# Exploring a minibinder against a bacterial antibiotic biosynthesis monooxygenase

Target, antibiotic biosynthesis monooxygenase: MNDGTESPFRDLGLNGRKSKAPLGIGVLEVAILNVKAGLSADFEKAFNEAQKIISSMDGYISHQLKKCIEEADKYILLVNWETLEAHTEGFRGSEAYQDWKKLLHHFYDPFPTVEHYITP

Starting minibinder: MTPAELARLLEELDPILDELMREIDAAIVQLHRQGTGGEAGRQQQALIRRLRARFQAYHRQWRRAFDERYAQLAEQAAARGEPPPALQ

Predicted structure:
Amino acid sequence: MNDGTESPFRDLGLNGRKSKAPLGIGVLEVAILNVKAGLSADFEKAFNEAQKIISSMDGYISHQLKKCIEEADKYILLVNWETLEAHTEGFRGSEAYQDWKKLLHHFYDPFPTVEHYITP
Amino acid sequence: MTPAELARLLEELDPILDELMREIDAAIVQLHRQGTGGEAGRQQQALIRRLRARFQAYHRQWRRAFDERYAQLAEQAAARGEPPPALQ
Repeated sequence: MNDGTESPFRDLGLNGRKSKAPLGIGVLEVAILNVKAGLSADFEKAFNEAQKIISSMDGYISHQLKKCIEEADKYILLVNWETLEAHTEGFRGSEAYQDWKKLLHHFYDPFPTVEHYITP
Repeated sequence: MTPAELARLLEELDPILDELMREIDAAIVQLHRQGTGGEAGRQQQALIRRLRARFQAYHRQWRRAFDERYAQLAEQAAARGEPPPALQ
């Protein structure tokens, strides 16, 4: 039984939903993040700040950051976007993306391969 | 490390990585819009793989340069009796 909290994604550091997109039409961005050994606590702190950036973007729907049980310093980032282009052109072309890079990209080793998924 | 020092370390390879990311993203968008299987789809997927490999090669260079610069700054801080530069 739930303990009365109805917002597991808020409990995981997720910002609430921003998008008004209809159910089932979004694009899921998936990145496996390998953080340089010893830096995971710093990365998580930086991500708590960085997530405010991505959650403010046009076309953003929601996100989750999850830590891998089997492997230290490994995470999965899941971001729902209204369209592929909201991520690949909108976010990537914004000044906000430059702030995102400065906060996060120096943690990765190797740099993640980002993939995009749609409902078949 | 101060935000300004970190920003300078990030800039050395950043334009190359940004350009490669743009090329990768454009190739992904093109693949998605065409919805192609067959040889055209395989060729676009091969392009994406090649661009990702180039991105990874440049990022390894950047990673090496960043780590070397950070180690130098940390050594200088230690010589002054200070903690290593913060990454945030």

Every structure here, like every gain, loss or tie, is computed rather than measured.

## 1. What does H59F do?

The binder's His59, on helix 2, rests against target Phe111. With phenylalanine there, predicted affinity is far lower. No reliable pose emerges, but the site may need the polar nitrogens of histidine, which a phenyl ring lacks.

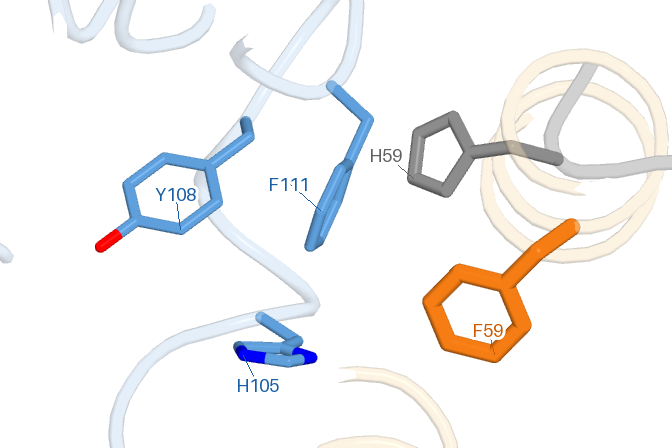
H59F overlaid on the parent pose, with the old side chain gray, the new one orange, and target His105, Tyr108 and Phe111 blue. Only one of the repeated predictions is pictured each time, with dashes for its possible hydrogen bonds; the text goes by what most predictions agree on, which may be fewer bonds.

## 2. How does L6Q fare?

Leu6, early in the binder's helix 1, has no consistent contact with the target. The variant underperforms badly in silico and cannot be placed with confidence. Contacts do not explain this, though the leucine may help stabilize the binder's own fold.

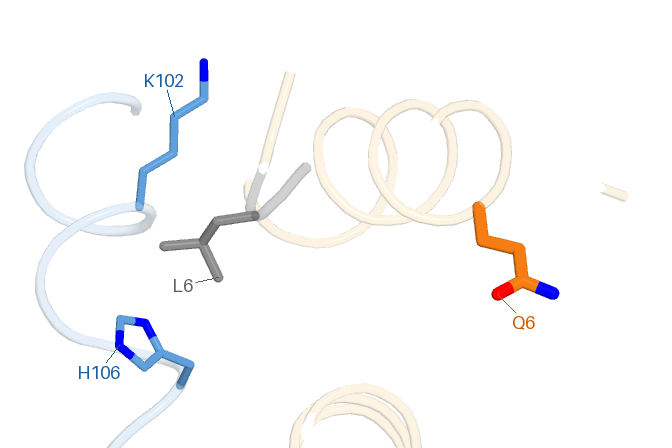
L6Q on the parent pose, with target Lys102 and His106.

## 3. What follows from R63D?

On helix 2, binder Arg63 hydrogen-bonds to the target backbone at His106 and Tyr108, close to the like charge of target Lys36. Predicted binding is greatly reduced by the swap, and the pose becomes uncertain. Although aspartate could complement Lys36, its charge probably suits neither the backbone oxygens nor nearby target Asp109.

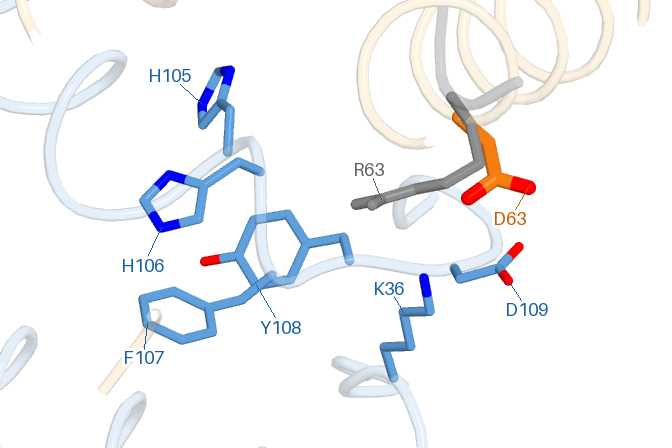
R63D on the parent pose, with target Lys36, His106, Tyr108 and Asp109.

## 4. What happens with V29Y?

Binder Val29, on helix 1, lies against target Leu84 and Glu85. Predicted affinity decreases sharply with tyrosine. There is no dependable pose to inspect, but the large ring may not fit where the binder meets this target helix.

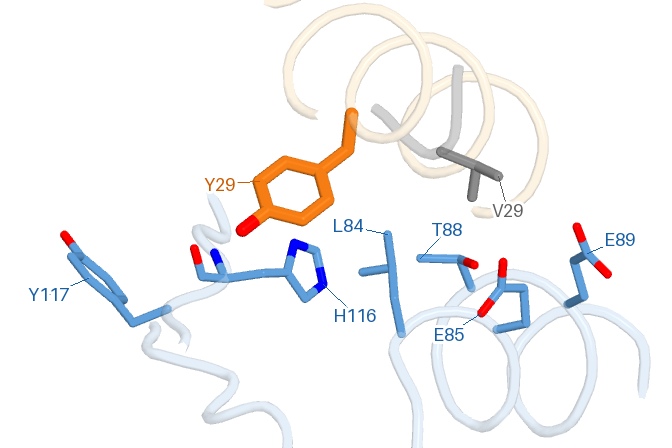
V29Y on the parent pose, with target Leu84, Glu85 and Thr88.

## 5. How does W62G compare?

Trp62, on the binder's helix 2, leans on target His106. The glycine variant is predicted to bind far more weakly, so the starting design remains the parent sequence. No clear binding mode is found. Glycine removes the aromatic surface and probably loosens the helix too.

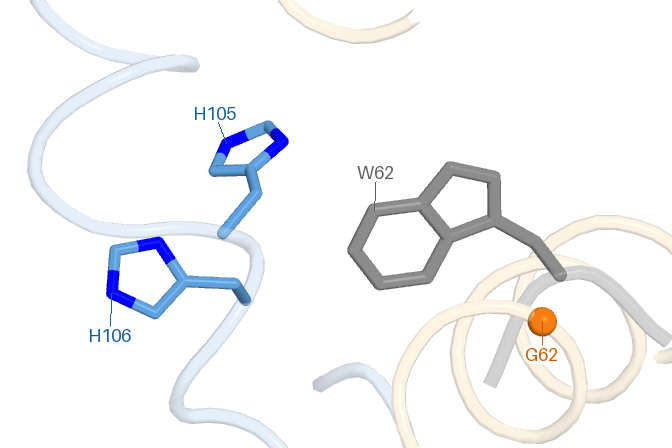
W62G on the parent pose, with target His105 and His106.

## 6. What comes of F55Y/A86P?

Binder Phe55, on helix 2, touches target Phe111, while Ala86 in the binder's tail loop has no regular partner. Predicted binding is improved, and this variant becomes the parent sequence.

Tyr55 keeps the Phe111 contact, and Pro86 makes no lasting one. Binder Leu87 now reaches target Phe107, and binder Gln88 reaches target Leu103. Proline may stiffen the tail in a useful shape, but neither swap can be credited alone.

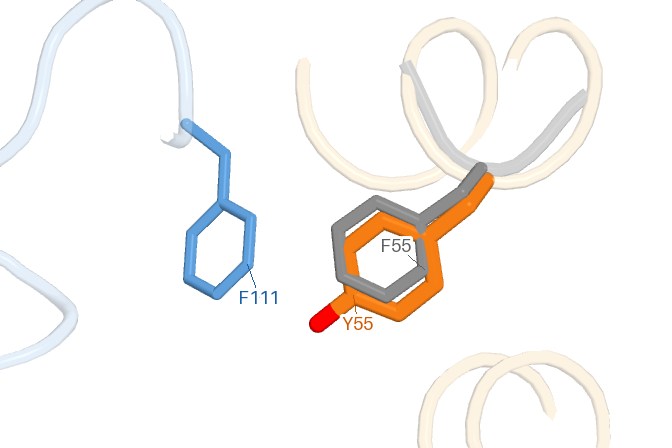
F55Y beside target Phe111.

## 7. What is the effect of R33Q?

Binder Arg33, on helix 1, forms a salt bridge with target Glu85. Predicted affinity is much lower with glutamine, and no trustworthy pose results. A neutral amide cannot replace the charge pairing, which may help position this end of the helix.

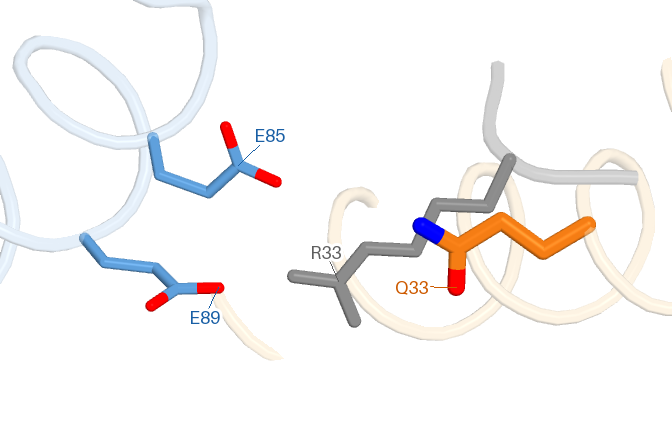
R33Q on the parent pose, with target Glu85 and Glu89.

## 8. Where does L87S lead?

In the binder's tail, Leu87 nestles among target Leu39, Asp42, His106 and Phe107. The variant underperforms the parent sequence in silico by a wide margin.

Ser87 finds no stable partner. Binder Ile28 also leaves target His116, and binder Arg63 loses its hydrogen bonds to the target backbone at His106 and Tyr108. Serine seems too small and polar to anchor the tail, and the wider interface may shift as a result.

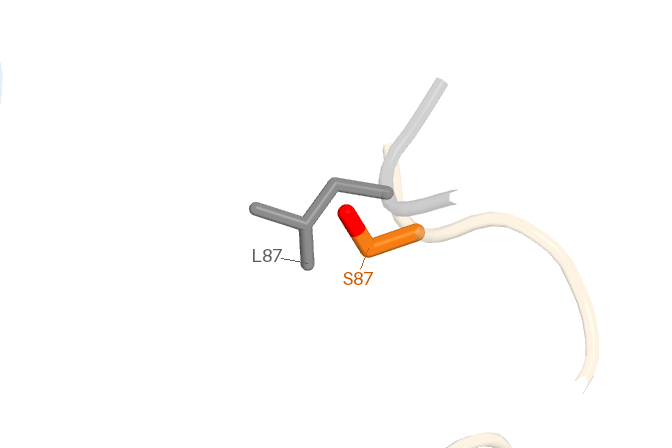
L87S with the parent laid onto the new pose, and no target residue near enough to draw.

## 9. How does H59V/L87T perform?

Binder His59 contacts target Phe111, and binder Leu87 occupies the patch around target His106 and Phe107. With both replaced, predicted affinity decreases steeply.

Val59 still meets Phe111, but Thr87 has no settled contact. Binder Ile28 parts from target His116, and target His106 loses both its packing with binder Trp62 and its backbone hydrogen bond with binder Arg63. The resemblance to L87S suggests a released tail, although valine, a poor helix former, may contribute.

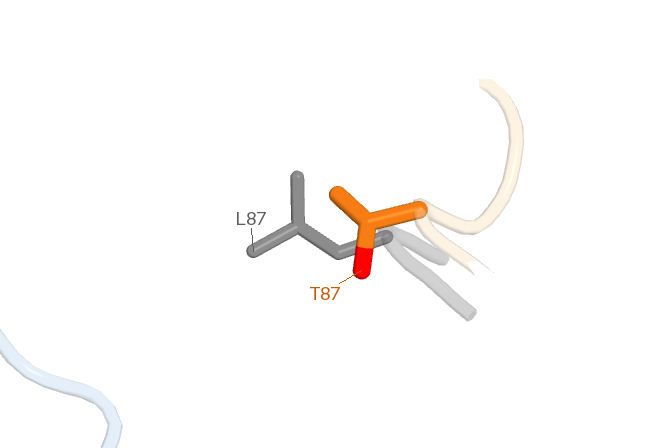
L87T with the parent laid onto the new pose, and no target residue within drawing range.

## 10. What does R52I change?

From helix 2, binder Arg52 lies on target Thr113 and hydrogen-bonds to the backbone of target Val114. The variant is predicted to bind more tightly, and the swap is carried forward.

Ile52 only grazes Thr113. Elsewhere, binder His59 gains a hydrogen bond to the backbone of target His105 and contact with target Tyr108, while binder Arg63 trades its backbone bond with target His106 for a salt bridge with target Asp109. Binder Val29 and His32 lose touch with target Glu85 and Ile118, respectively. The benefit may come from helix 2 settling differently, since isoleucine itself touches so little.

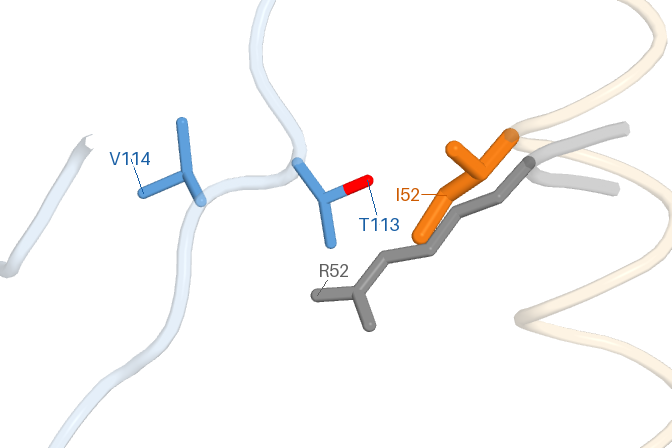
R52I beside target Thr113 and Val114.

## 11. What results from M21L/L87H?

Binder Met21, on helix 1, spans target Arg92 and Phe111, and binder Leu87 now sits against target Asp42, His106 and Phe107. Predicted binding is severely reduced, with no convincing pose. Branched leucine may lack methionine's reach, and histidine may be too polar for the tail's site, but their effects cannot be separated.

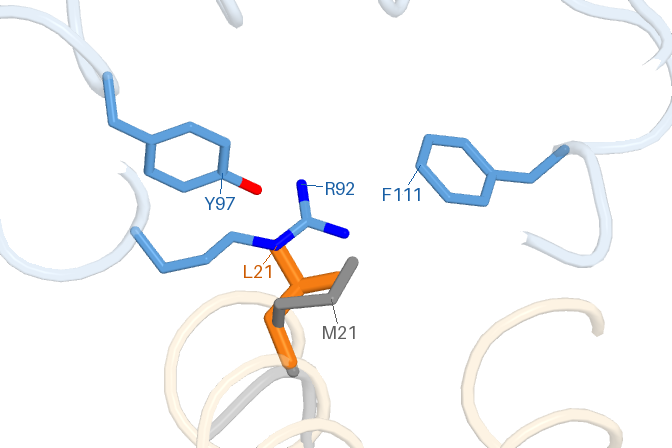
M21L on the parent pose, with target Arg92, Tyr97 and Phe111.

## 12. What about M21Q/L87A?

The same binder residues change: Met21, against target Arg92 and Phe111, and Leu87, against target Asp42, His106 and Phe107. Predicted affinity is lower, so the parent sequence stays.

Gln21 touches and hydrogen-bonds to Arg92 but gives up Phe111, and Ala87 merely brushes target Leu39. Binder Val29 regains target Glu85, and binder Arg63 its bond to the His106 backbone. However, binder Ile28 loses target His116, and binder His59 loses target His105 and Tyr108. The new polar contacts probably fail to repay the lost hydrophobic packing.

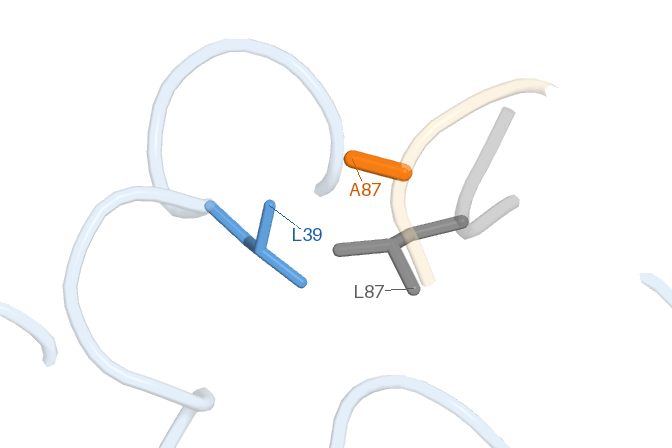
L87A with the parent laid onto the new pose, beside target Leu39.

## 13. How does R63L turn out?

Binder Arg63 now forms a salt bridge with target Asp109 while remaining near the positive target Lys36. The leucine variant outperforms the parent sequence in silico and takes its place.

Leu63 fits against target Lys36, His106 and Asp109. Binder His59 moves its hydrogen bond from the backbone of target His105 to that of Tyr108, against which it no longer packs. Set beside R63D, this suggests that a neutral, hydrophobic side chain suits a spot flanked by opposite charges, since it repels neither.

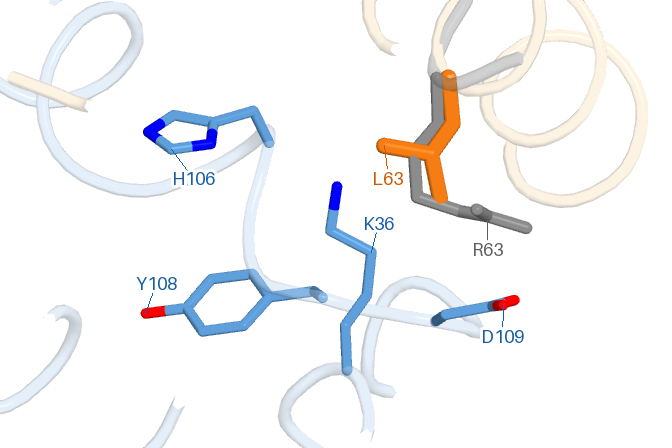
R63L among target Lys36, His106, Tyr108 and Asp109.

## 14. What does D25E/L87Y bring?

Binder Asp25, on helix 1, touches target Thr88 and forms a salt bridge with target Arg92. Binder Leu87 contacts target Asp42 and Phe107, and its backbone hydrogen-bonds to target His106. The variant is predicted to bind much more weakly, and its placement is unresolved. Glutamate keeps the charge but may overreach, and tyrosine may crowd the tail's site. Either or both could be responsible.

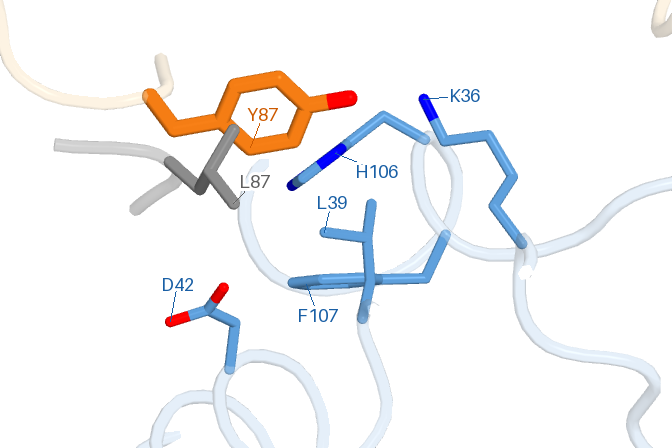
L87Y on the parent pose, with target Leu39, Asp42, His106 and Phe107.

## 15. How does I52V fare?

Binder Ile52 makes only glancing contact with target Thr113. Predicted binding is essentially unchanged with valine, and the parent sequence keeps isoleucine. Val52 skims Thr113 in the same way, so the extra carbon of isoleucine probably adds little.

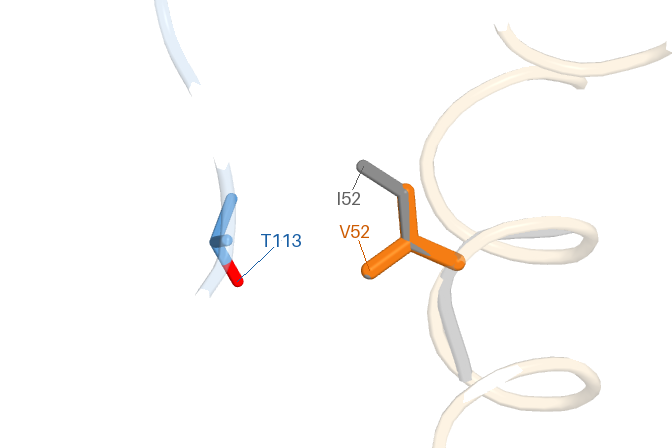
I52V beside target Thr113.

## 16. What happens with H32F/L87S?

Binder His32, on helix 1, rests on target Leu84, while binder Leu87 holds the tail against target Asp42, His106 and Phe107. Predicted affinity decreases greatly, and no reliable complex emerges. L87S alone causes a large predicted loss in an earlier parent sequence, so it may account for this one, leaving the effect of Phe32 unknown.

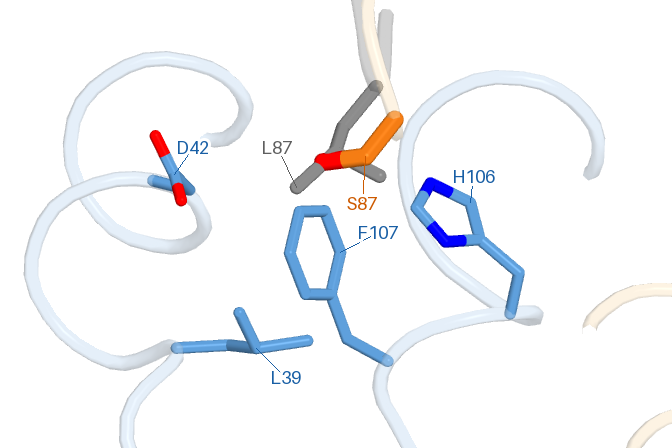
L87S on the parent pose, with target Leu39, Asp42, His106 and Phe107.

## Which design comes out on top?

Variant 13, carrying R52I/F55Y/R63L/A86P, is the best overall. Its interface is modelled with confidence, and its predicted affinity is far higher than that of the starting design.

Final sequence: MTPAELARLLEELDPILDELMREIDAAIVQLHRQGTGGEAGRQQQALIRRLIARYQAYHRQWLRAFDERYAQLAEQAAARGEPPPPLQ

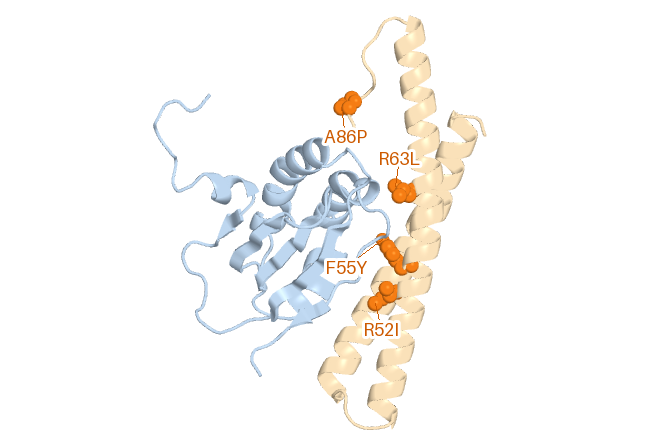
The whole final complex, with the target pale blue, the binder pale orange, and side chains that differ from the start as orange spheres.

## What does this target want from a binder?

On binder helix 1, the predictions favor acids facing the target's basic residues: Asp14 and Asp18, both untested, pair with target Lys101, and Asp25 with target Arg92. Binder Met21 supplies flexible hydrophobic contact with target Arg92 and Phe111, while binder Ile28, a compact Val29 and His32 gather around target Leu84. Arginine is preferred to glutamine at binder position 33, although its salt bridge is absent from the final model.

On helix 2, they favor rings, with binder Tyr55 and His59 against target Phe111, and binder Trp62 and Phe66 against target His106. Binder Gln56 and His59 hydrogen-bond to the backbone of a target loop, and binder Asp67 pairs with target Lys36. Leucine does better than either charge tried at binder position 63, and isoleucine or valine serves at 52.

In the binder's tail, the favored design has Pro86 followed by Leu87, which sits on target Asp42 and Phe107. Every variant replacing that leucine underperforms in silico, though only serine is tested alone. The predictions also argue against giving the binder glutamine at 6, tyrosine at 29, phenylalanine at 59, glycine at 62 or aspartate at 63.